Mutations in a minibinder designed against a putative protease/amidase

The target was a putative intracellular protease/amidase from the Terrabacteria group, possibly a single domain of the protein. Its site consisted of a strand available for backbone pairing, flanked by helices and loops bearing many nonpolar side chains.

Target sequence: MSRLWGYESLRFVSDVDTVGKSLEYLDVNIDFQDVDLNSYGAVIVAAGYTSVRLRYFEPPQGCPIIPEQARTAPAVRFFAQAIANPQIVKGALCHGLWLLTPMPELLRGRKIICHEVTLADITNAGAVYVPSPSGVVVDGDLVTGRSAHDVDAFIDAIAQLIIQQDAEPVQKEELIGATP

Starting binder, 75 residues: GRDIDIDVYEDANGNIAIIAKFADEPAEPLPDFDRDDDDHVYINPAEPDDDGKGILVISAVSPLPRLIRRLRLRR

In silico complex, binder last:
């Protein structure tokens, strides 16, 4: 099932094929199983099109593929655990929210912005797209950014939430859409 | 707690990598990926310590030409 969940290599299995190559995996430097999320104040995804490859799950041998298996991808499980913890600031830039589309219940009703390429997928999963002049939306513990052009506002919003949670977790939510 | 630098890099194609590190540590060279190499996912922790929680970043990593922003998170 998961090569990034206690298995034999730091290689994420992938079906992505670059032109003229048969690539079955991505190299990663950390196994998600070795990460204690309770020791982290923030988790940020800035992965662009790699977000699609991170959703790969290895099909079971000799069995039909079923839709619920999409939820078992190691990166999906990892980020879902972070999303479920309001004490962790989550950031998703550009295509980063694609990683959560296998678990639409984590997106349903969340206020977000995202890259135009992902827009239909994210809103079909039930998220609420918020146009923002700064290209950044803050929804409690979740900070989203539209594109690479908005990275400064994106990082500033994340840093501010981290500081607020370190000092006092009940602080007012900062309105990022009006700032840059 | 230890201060953390959040460094933002942009390559010529507009790809963004975000690197978190402790501000009191020397800068480490980023992985130097040839353009002919496969894409890599770089999971970058500023590791937790006795004084505070870490920051973990998942980036798509390709050859990274330029630091474009540094933000210091005081903890």
């Amino acid at each position: 099932m998961s090569r990034l969940w206690g298995y034999e290599s730091l290689r994420f299995v992938s079906d992505v094929d670059t032109v003229g190559k048969s690539l079955e995996y991505l190299d990663v430097n950390i196994d998600f199983q070795d990460v204690d999320l309770n020791s982290y104040g923030a988790v940020i995804v800035a992965a662009g099109y790699t977000s699609v490859r991170l959703r790969y799950f290895e099909p079971p041998q000799g069995c039909p593929i079923i839709p619920e298996q999409a939820r078992t991808a190691p990166a999906v499980r990892f980020f879902a655990q972070a999303i479920a913890n309001p004490q962790i600031v989550k950031g998703a830039l550009c295509h980063g929210l694609w990683l959560l589309t296998p678990m639409p219940e984590l997106l349903r009703g969340r206020k977000i912005i995202c890259h135009e390429v992902t827009l239909a997928d994210i809103t079909n999963a039930g998220a609420v797209y918020v146009p923002s002049p700064s290209g950044v939306v803050v929804d409690g513990d979740l900070v989203t950014g539209r594109s690479a052009h908005d990275v400064d506002a994106f990082i500033d919003a994340i840093a501010q939430l981290i500081i607020q949670q370190d000092a006092e977790p009940v602080q007012k939510e900062e309105l990022i859409g009006a700032t840059p | 707690g230890r201060d953390i630098d959040i460094d933002v890099y942009e390559d010529a194609n507009g790809n963004i990598a975000i690197i978190a590190k402790f501000a009191d540590e020397p800068a480490e060279p980023l992985p130097d990926f040839d353009r002919d190499d496969d894409d890599h996912v770089y999971i970058n922790p500023a590791e937790p310590d006795d004084d505070g929680k870490g920051i973990l970043v998942i980036s798509a990593v390709s050859p990274l030409p330029r630091l474009i922003r540094r933000l210091r998170l005081r903890r």

Every structure and outcome described here came from computation, and none was measured. In the starting model, binder strand 4, including G54 to I58, paired with the target backbone between S39 and A46. Binder strand 3 ran along the target loop around L26 to I30, and strand 5 lay against the target helix carrying D152 to D166. Each mutant was made from, and compared with, the best design so far, called the reference.

R75->G removed the binder's C-terminal side chain, which had formed a salt bridge with target D166. Computed binding was essentially unchanged, and the starting design remained the reference. The glycine made no lasting target contact, suggesting that this peripheral salt bridge contributed little.

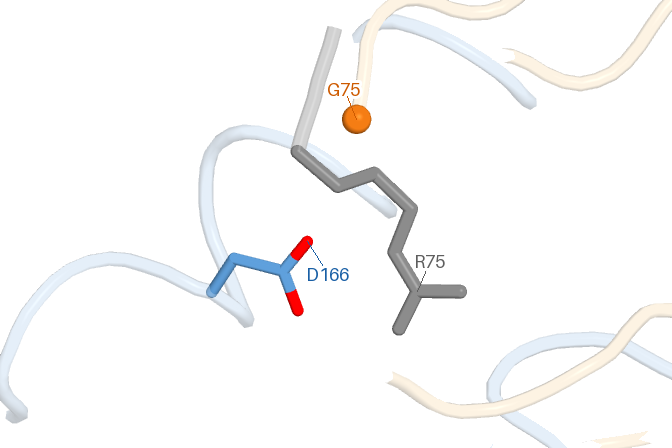
R75->G beside target D166, with the old side chain in gray, the new residue in orange and the target in blue. Here and below, any dashes link polar atoms that lie close in one sampled model; the description keeps to bonds found in a majority of the models.

G54->V added a branched side chain in strand 4, where the glycine had made backbone hydrogen bonds with target S39 and G41. The mutation was predicted to weaken binding and was dropped. The binder could not be placed reliably, perhaps because a side chain interfered with the close approach of the backbones.

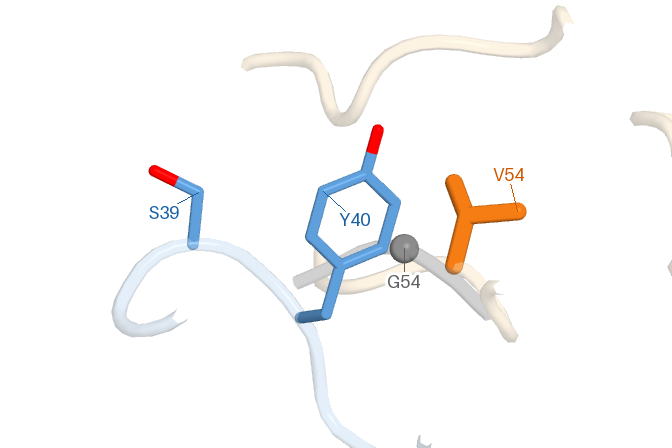
G54->V with target S39 and Y40.

L73->F changed a strand 5 leucine that rested against target A159, I162 and I163. Computed binding went up, and this mutant became the reference. The phenylalanine touched only A159, while binder N15 gained contacts with target G48 and Y49, and binder D38 with target Y25. A broad ring may have suited the nonpolar helix face, although the local contacts did not explain the gain.

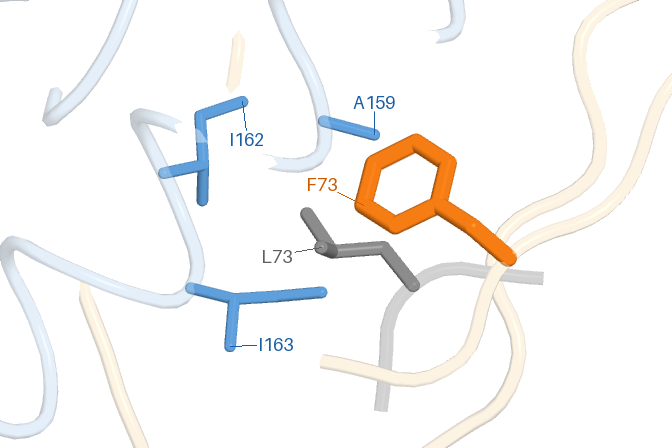
L73->F with target A159, I162 and I163.

V41->H replaced a strand 3 valine that sat among target L26, V28 and L54 and paired with the backbone of D27. It was expected to reduce affinity sharply and was not kept. No dependable binding arrangement emerged. The larger, polar histidine probably fitted poorly in this hydrophobic cluster.

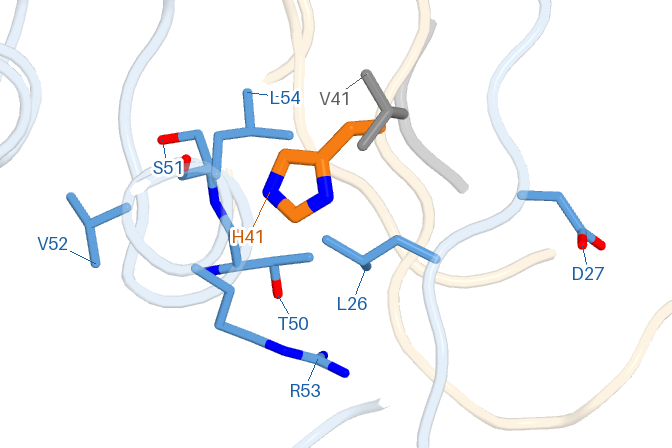
V41->H laid onto the reference pose, with target L26, D27 and T50 to L54.

V41->G + L56->W altered the same valine together with a strand 4 leucine, which then touched target Y40, V43 and F78 and made backbone hydrogen bonds with A42 and I44. Computed binding went down steeply, and the pair was discarded. The model gave no trustworthy placement. Lost packing at binder position 41 or added bulk at 56 could have been responsible, but this mutant could not separate them.

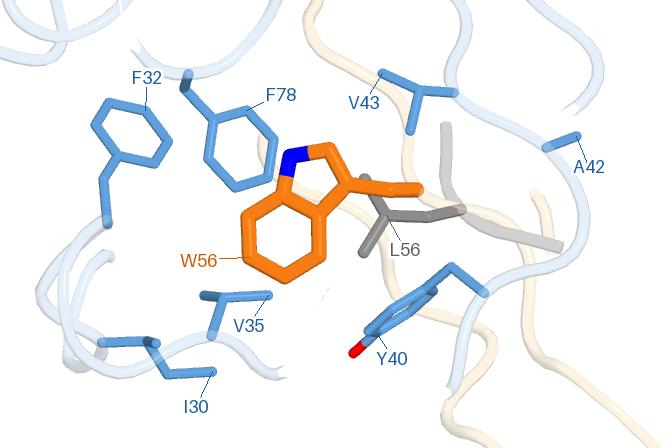
The L56->W mutation of the pair, with target I30, F32, V35, Y40, A42, V43 and F78.

P45->Q exchanged a strand 3 proline that lay against target I30 and Y40. The mutation was predicted to strengthen binding and joined L73->F in the reference. Glutamine still touched I30 and formed a hydrogen bond with Y40, plausibly suiting a spot where the tyrosine offered a polar partner beside nonpolar surface. Elsewhere, binder I18, V41 and F73 gained contacts with target F154, T50 and I163, respectively, while those recently gained by binder N15 and D38 disappeared.

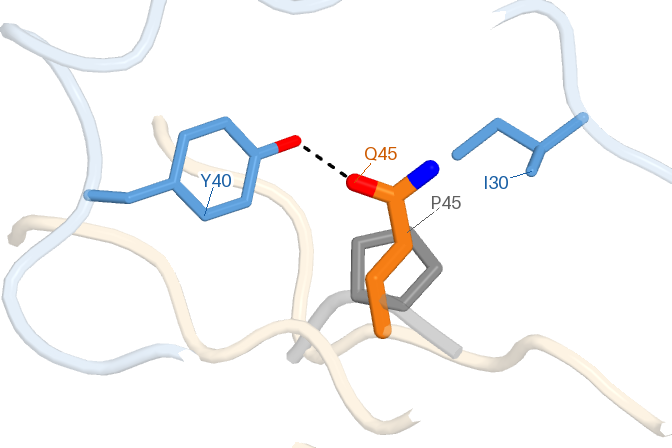
P45->Q with target I30 and Y40.

L56->S shortened the strand 4 leucine, now surrounded by target V35, Y40 and F78. This was expected to reduce affinity greatly, so leucine stayed. Serine preserved the backbone pairing with target A42 and I44 but packed only against Y40. The pairing apparently could not make up for an underfilled hydrophobic pocket.

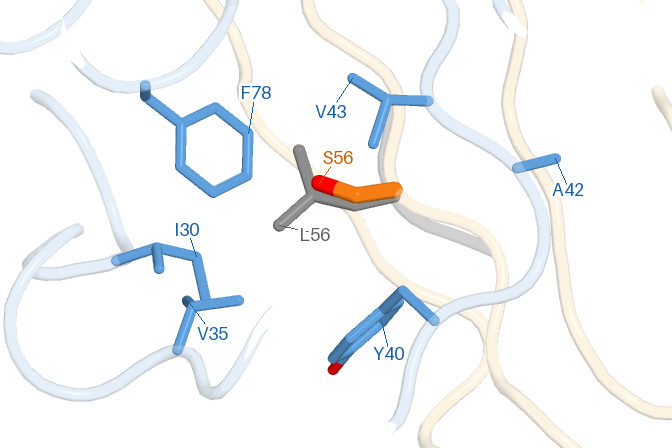
L56->S among target residues including V35, Y40 and F78.

F73->N replaced the strand 5 ring, which by then covered target A159, I162 and I163. Computed binding went down, and phenylalanine was retained. Asparagine had no persistent target contact, consistent with this patch favoring a sizeable nonpolar partner. New salt bridges from binder R35 and R74 to target D27 and D156, respectively, evidently did not compensate.

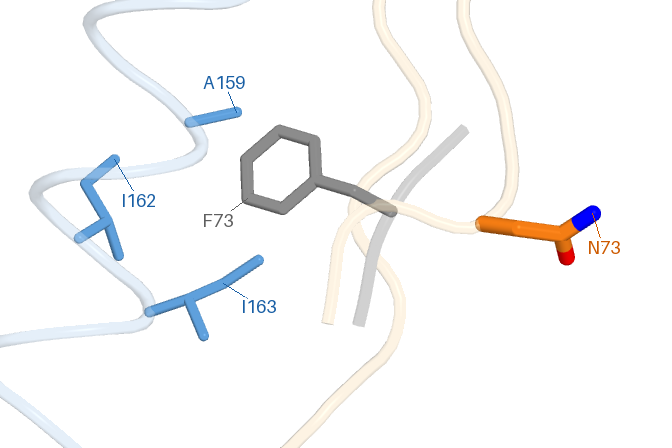
F73->N with target A159, I162 and I163.

G54->N changed the strand 4 glycine, whose backbone now bonded with target S39, G41 and A42. It was predicted to weaken binding severely and was rejected. Asparagine leaned on target Y40 and kept backbone bonding only with G41, and binder Q45 lost its hydrogen bond to Y40. Together with the valine result, this suggested that the junction had little room for a side chain.

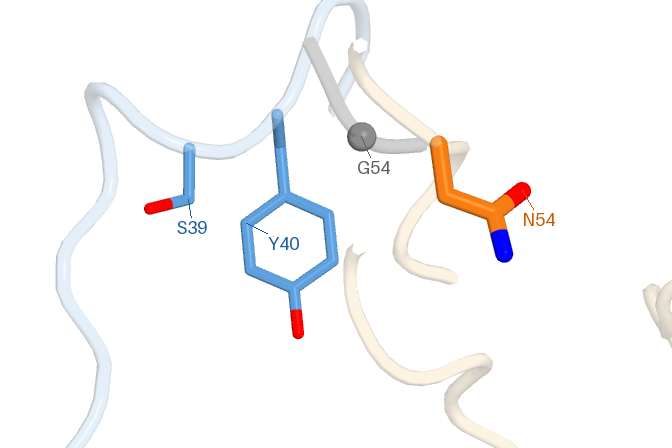
G54->N with target S39 and Y40.

L56->H put an imidazole ring where leucine had contacted target V35, Y40 and F78. Computed binding fell sharply, leaving the reference unchanged. Histidine kept those contacts and its backbone pairing and also reached target V43, although binder G54 lost its bond to target A42. The likely cost was burying polar ring atoms in a hydrophobic pocket.

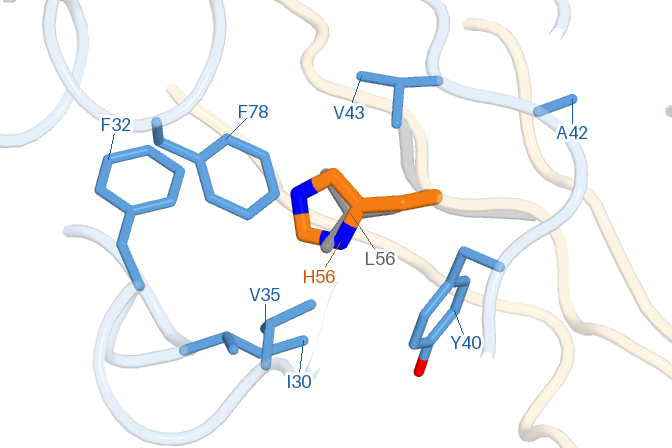
L56->H among target residues including V35, Y40, V43 and F78.

P48->F altered a binder loop proline that rested on target S39 and Y40. The mutation was expected to reduce affinity substantially and was not carried forward. Phenylalanine contacted target I162 instead. Proline's rigid ring may have held the loop in a shape that fitted against S39 and Y40.

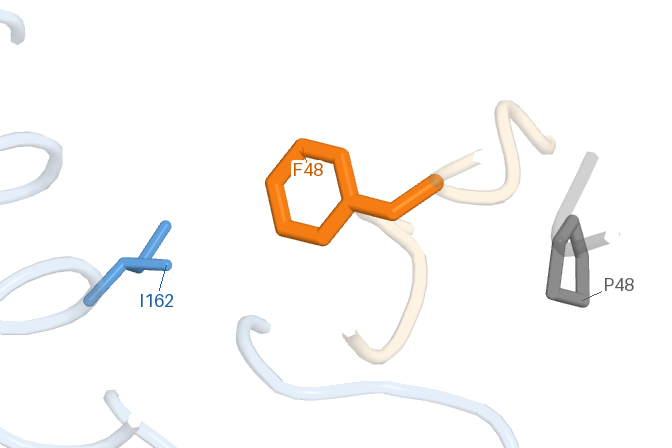
P48->F with target I162, the reference binder laid onto the mutant's pose.

V57->E introduced a charge in strand 4, where valine had packed against target I44. Computed binding went down, and valine was kept. Glutamate only grazed I44, probably because a carboxylate was a poor partner for isoleucine. Glutamate also generally favors strands less than valine does.

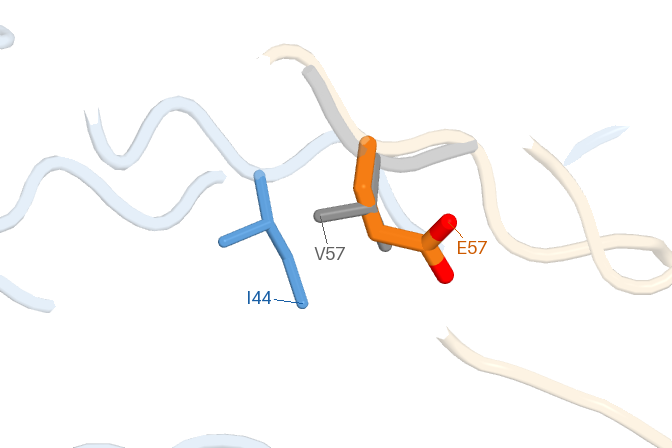
V57->E with target I44.

I55->R replaced another strand 4 residue, which had touched target A42. It was predicted to weaken binding greatly and was set aside. The binder's position was left uncertain, so new contacts could not be assigned. A long, charged side chain was presumably hard to accommodate in these largely nonpolar surroundings.

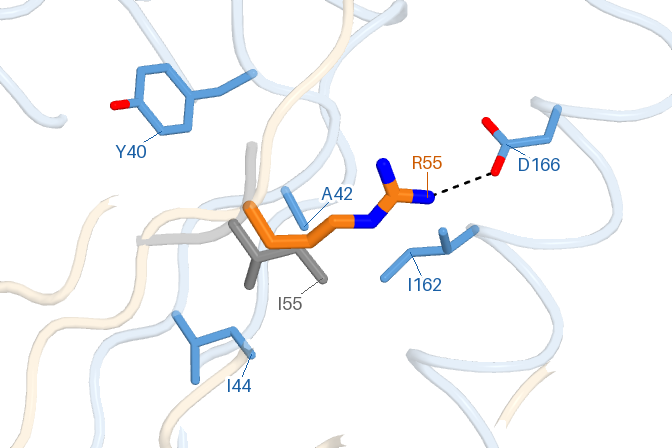
I55->R with target Y40, A42, I44, I162 and D166.

L56->W, this time alone, enlarged the side chain lying among target V35, Y40 and F78. Computed binding dropped steeply, and the reference stood. Tryptophan kept its backbone pairing and extended the contacts to target I30, F32 and V43, but binder Q45 lost its hydrogen bond to target Y40, which bonded with binder E47 instead. The ring probably crowded the pocket despite touching more of it. This mutation could therefore have accounted for the earlier paired result, leaving the effect of V41->G unresolved.

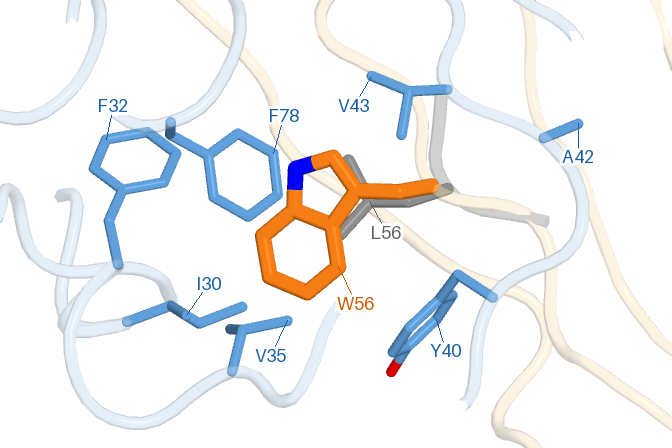
L56->W with target I30, F32, V35, Y40, A42, V43 and F78.

D37->G + D39->E changed the binder loop before strand 3, where D37 had no stable target contact and D39 touched and hydrogen bonded to target T50. The pair was expected to enhance affinity and was adopted. E39 kept the same interactions with T50, and G37 only brushed target V19. Binder I18 shifted from target I155 to V151, and binder R75 lost its contacts with target I162 and D166. Added flexibility or a longer reach may have helped, but the contacts gave no clear explanation, and neither mutation could be credited alone.

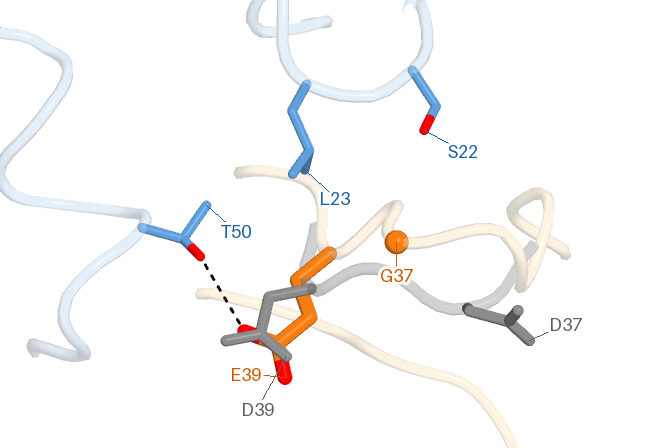
D37->G + D39->E with target S22, L23 and T50.

The best design overall carried D37->G + D39->E + P45->Q + L73->F. Its interface was modelled with confidence, and its predicted binding was much stronger than that of the starting design.

Final binder: GRDIDIDVYEDANGNIAIIAKFADEPAEPLPDFDRDGDEHVYINQAEPDDDGKGILVISAVSPLPRLIRRLRFRR

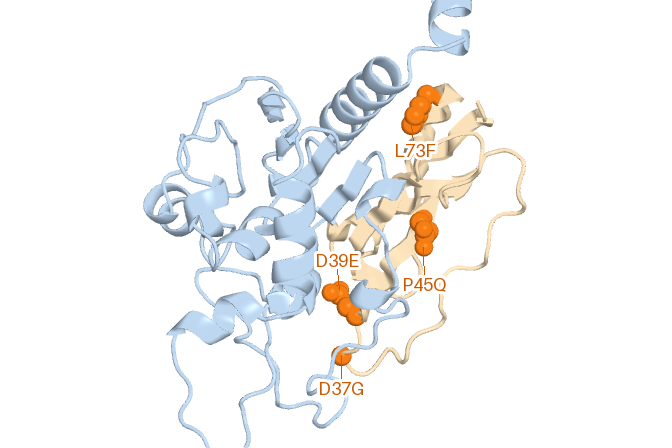
The whole final complex, with the target in pale blue, the binder in pale orange and side chains that differ from the start as orange spheres.

The predictions favored a binder anchored by close backbone pairing through strand 4, with glycine at position 54 and nonpolar, branched residues at 55 and 57. At binder position 56, they favored leucine for the pocket around target Y40 and F78 over smaller, more polar or bulkier replacements. Around this core, they favored valine at 41 against target L26 and L54, a hydrogen-bonding glutamine at 45 beside target Y40, proline at 48, and phenylalanine at 73 on the target helix. Binder G37 and E39 were favored as a pair, whereas the terminal salt bridge appeared dispensable. The predictions argued against adding a side chain at 54, placing charges at 55 or 57, putting polar groups at 41, 56 or 73, and introducing bulky aromatic rings at 48 or 56.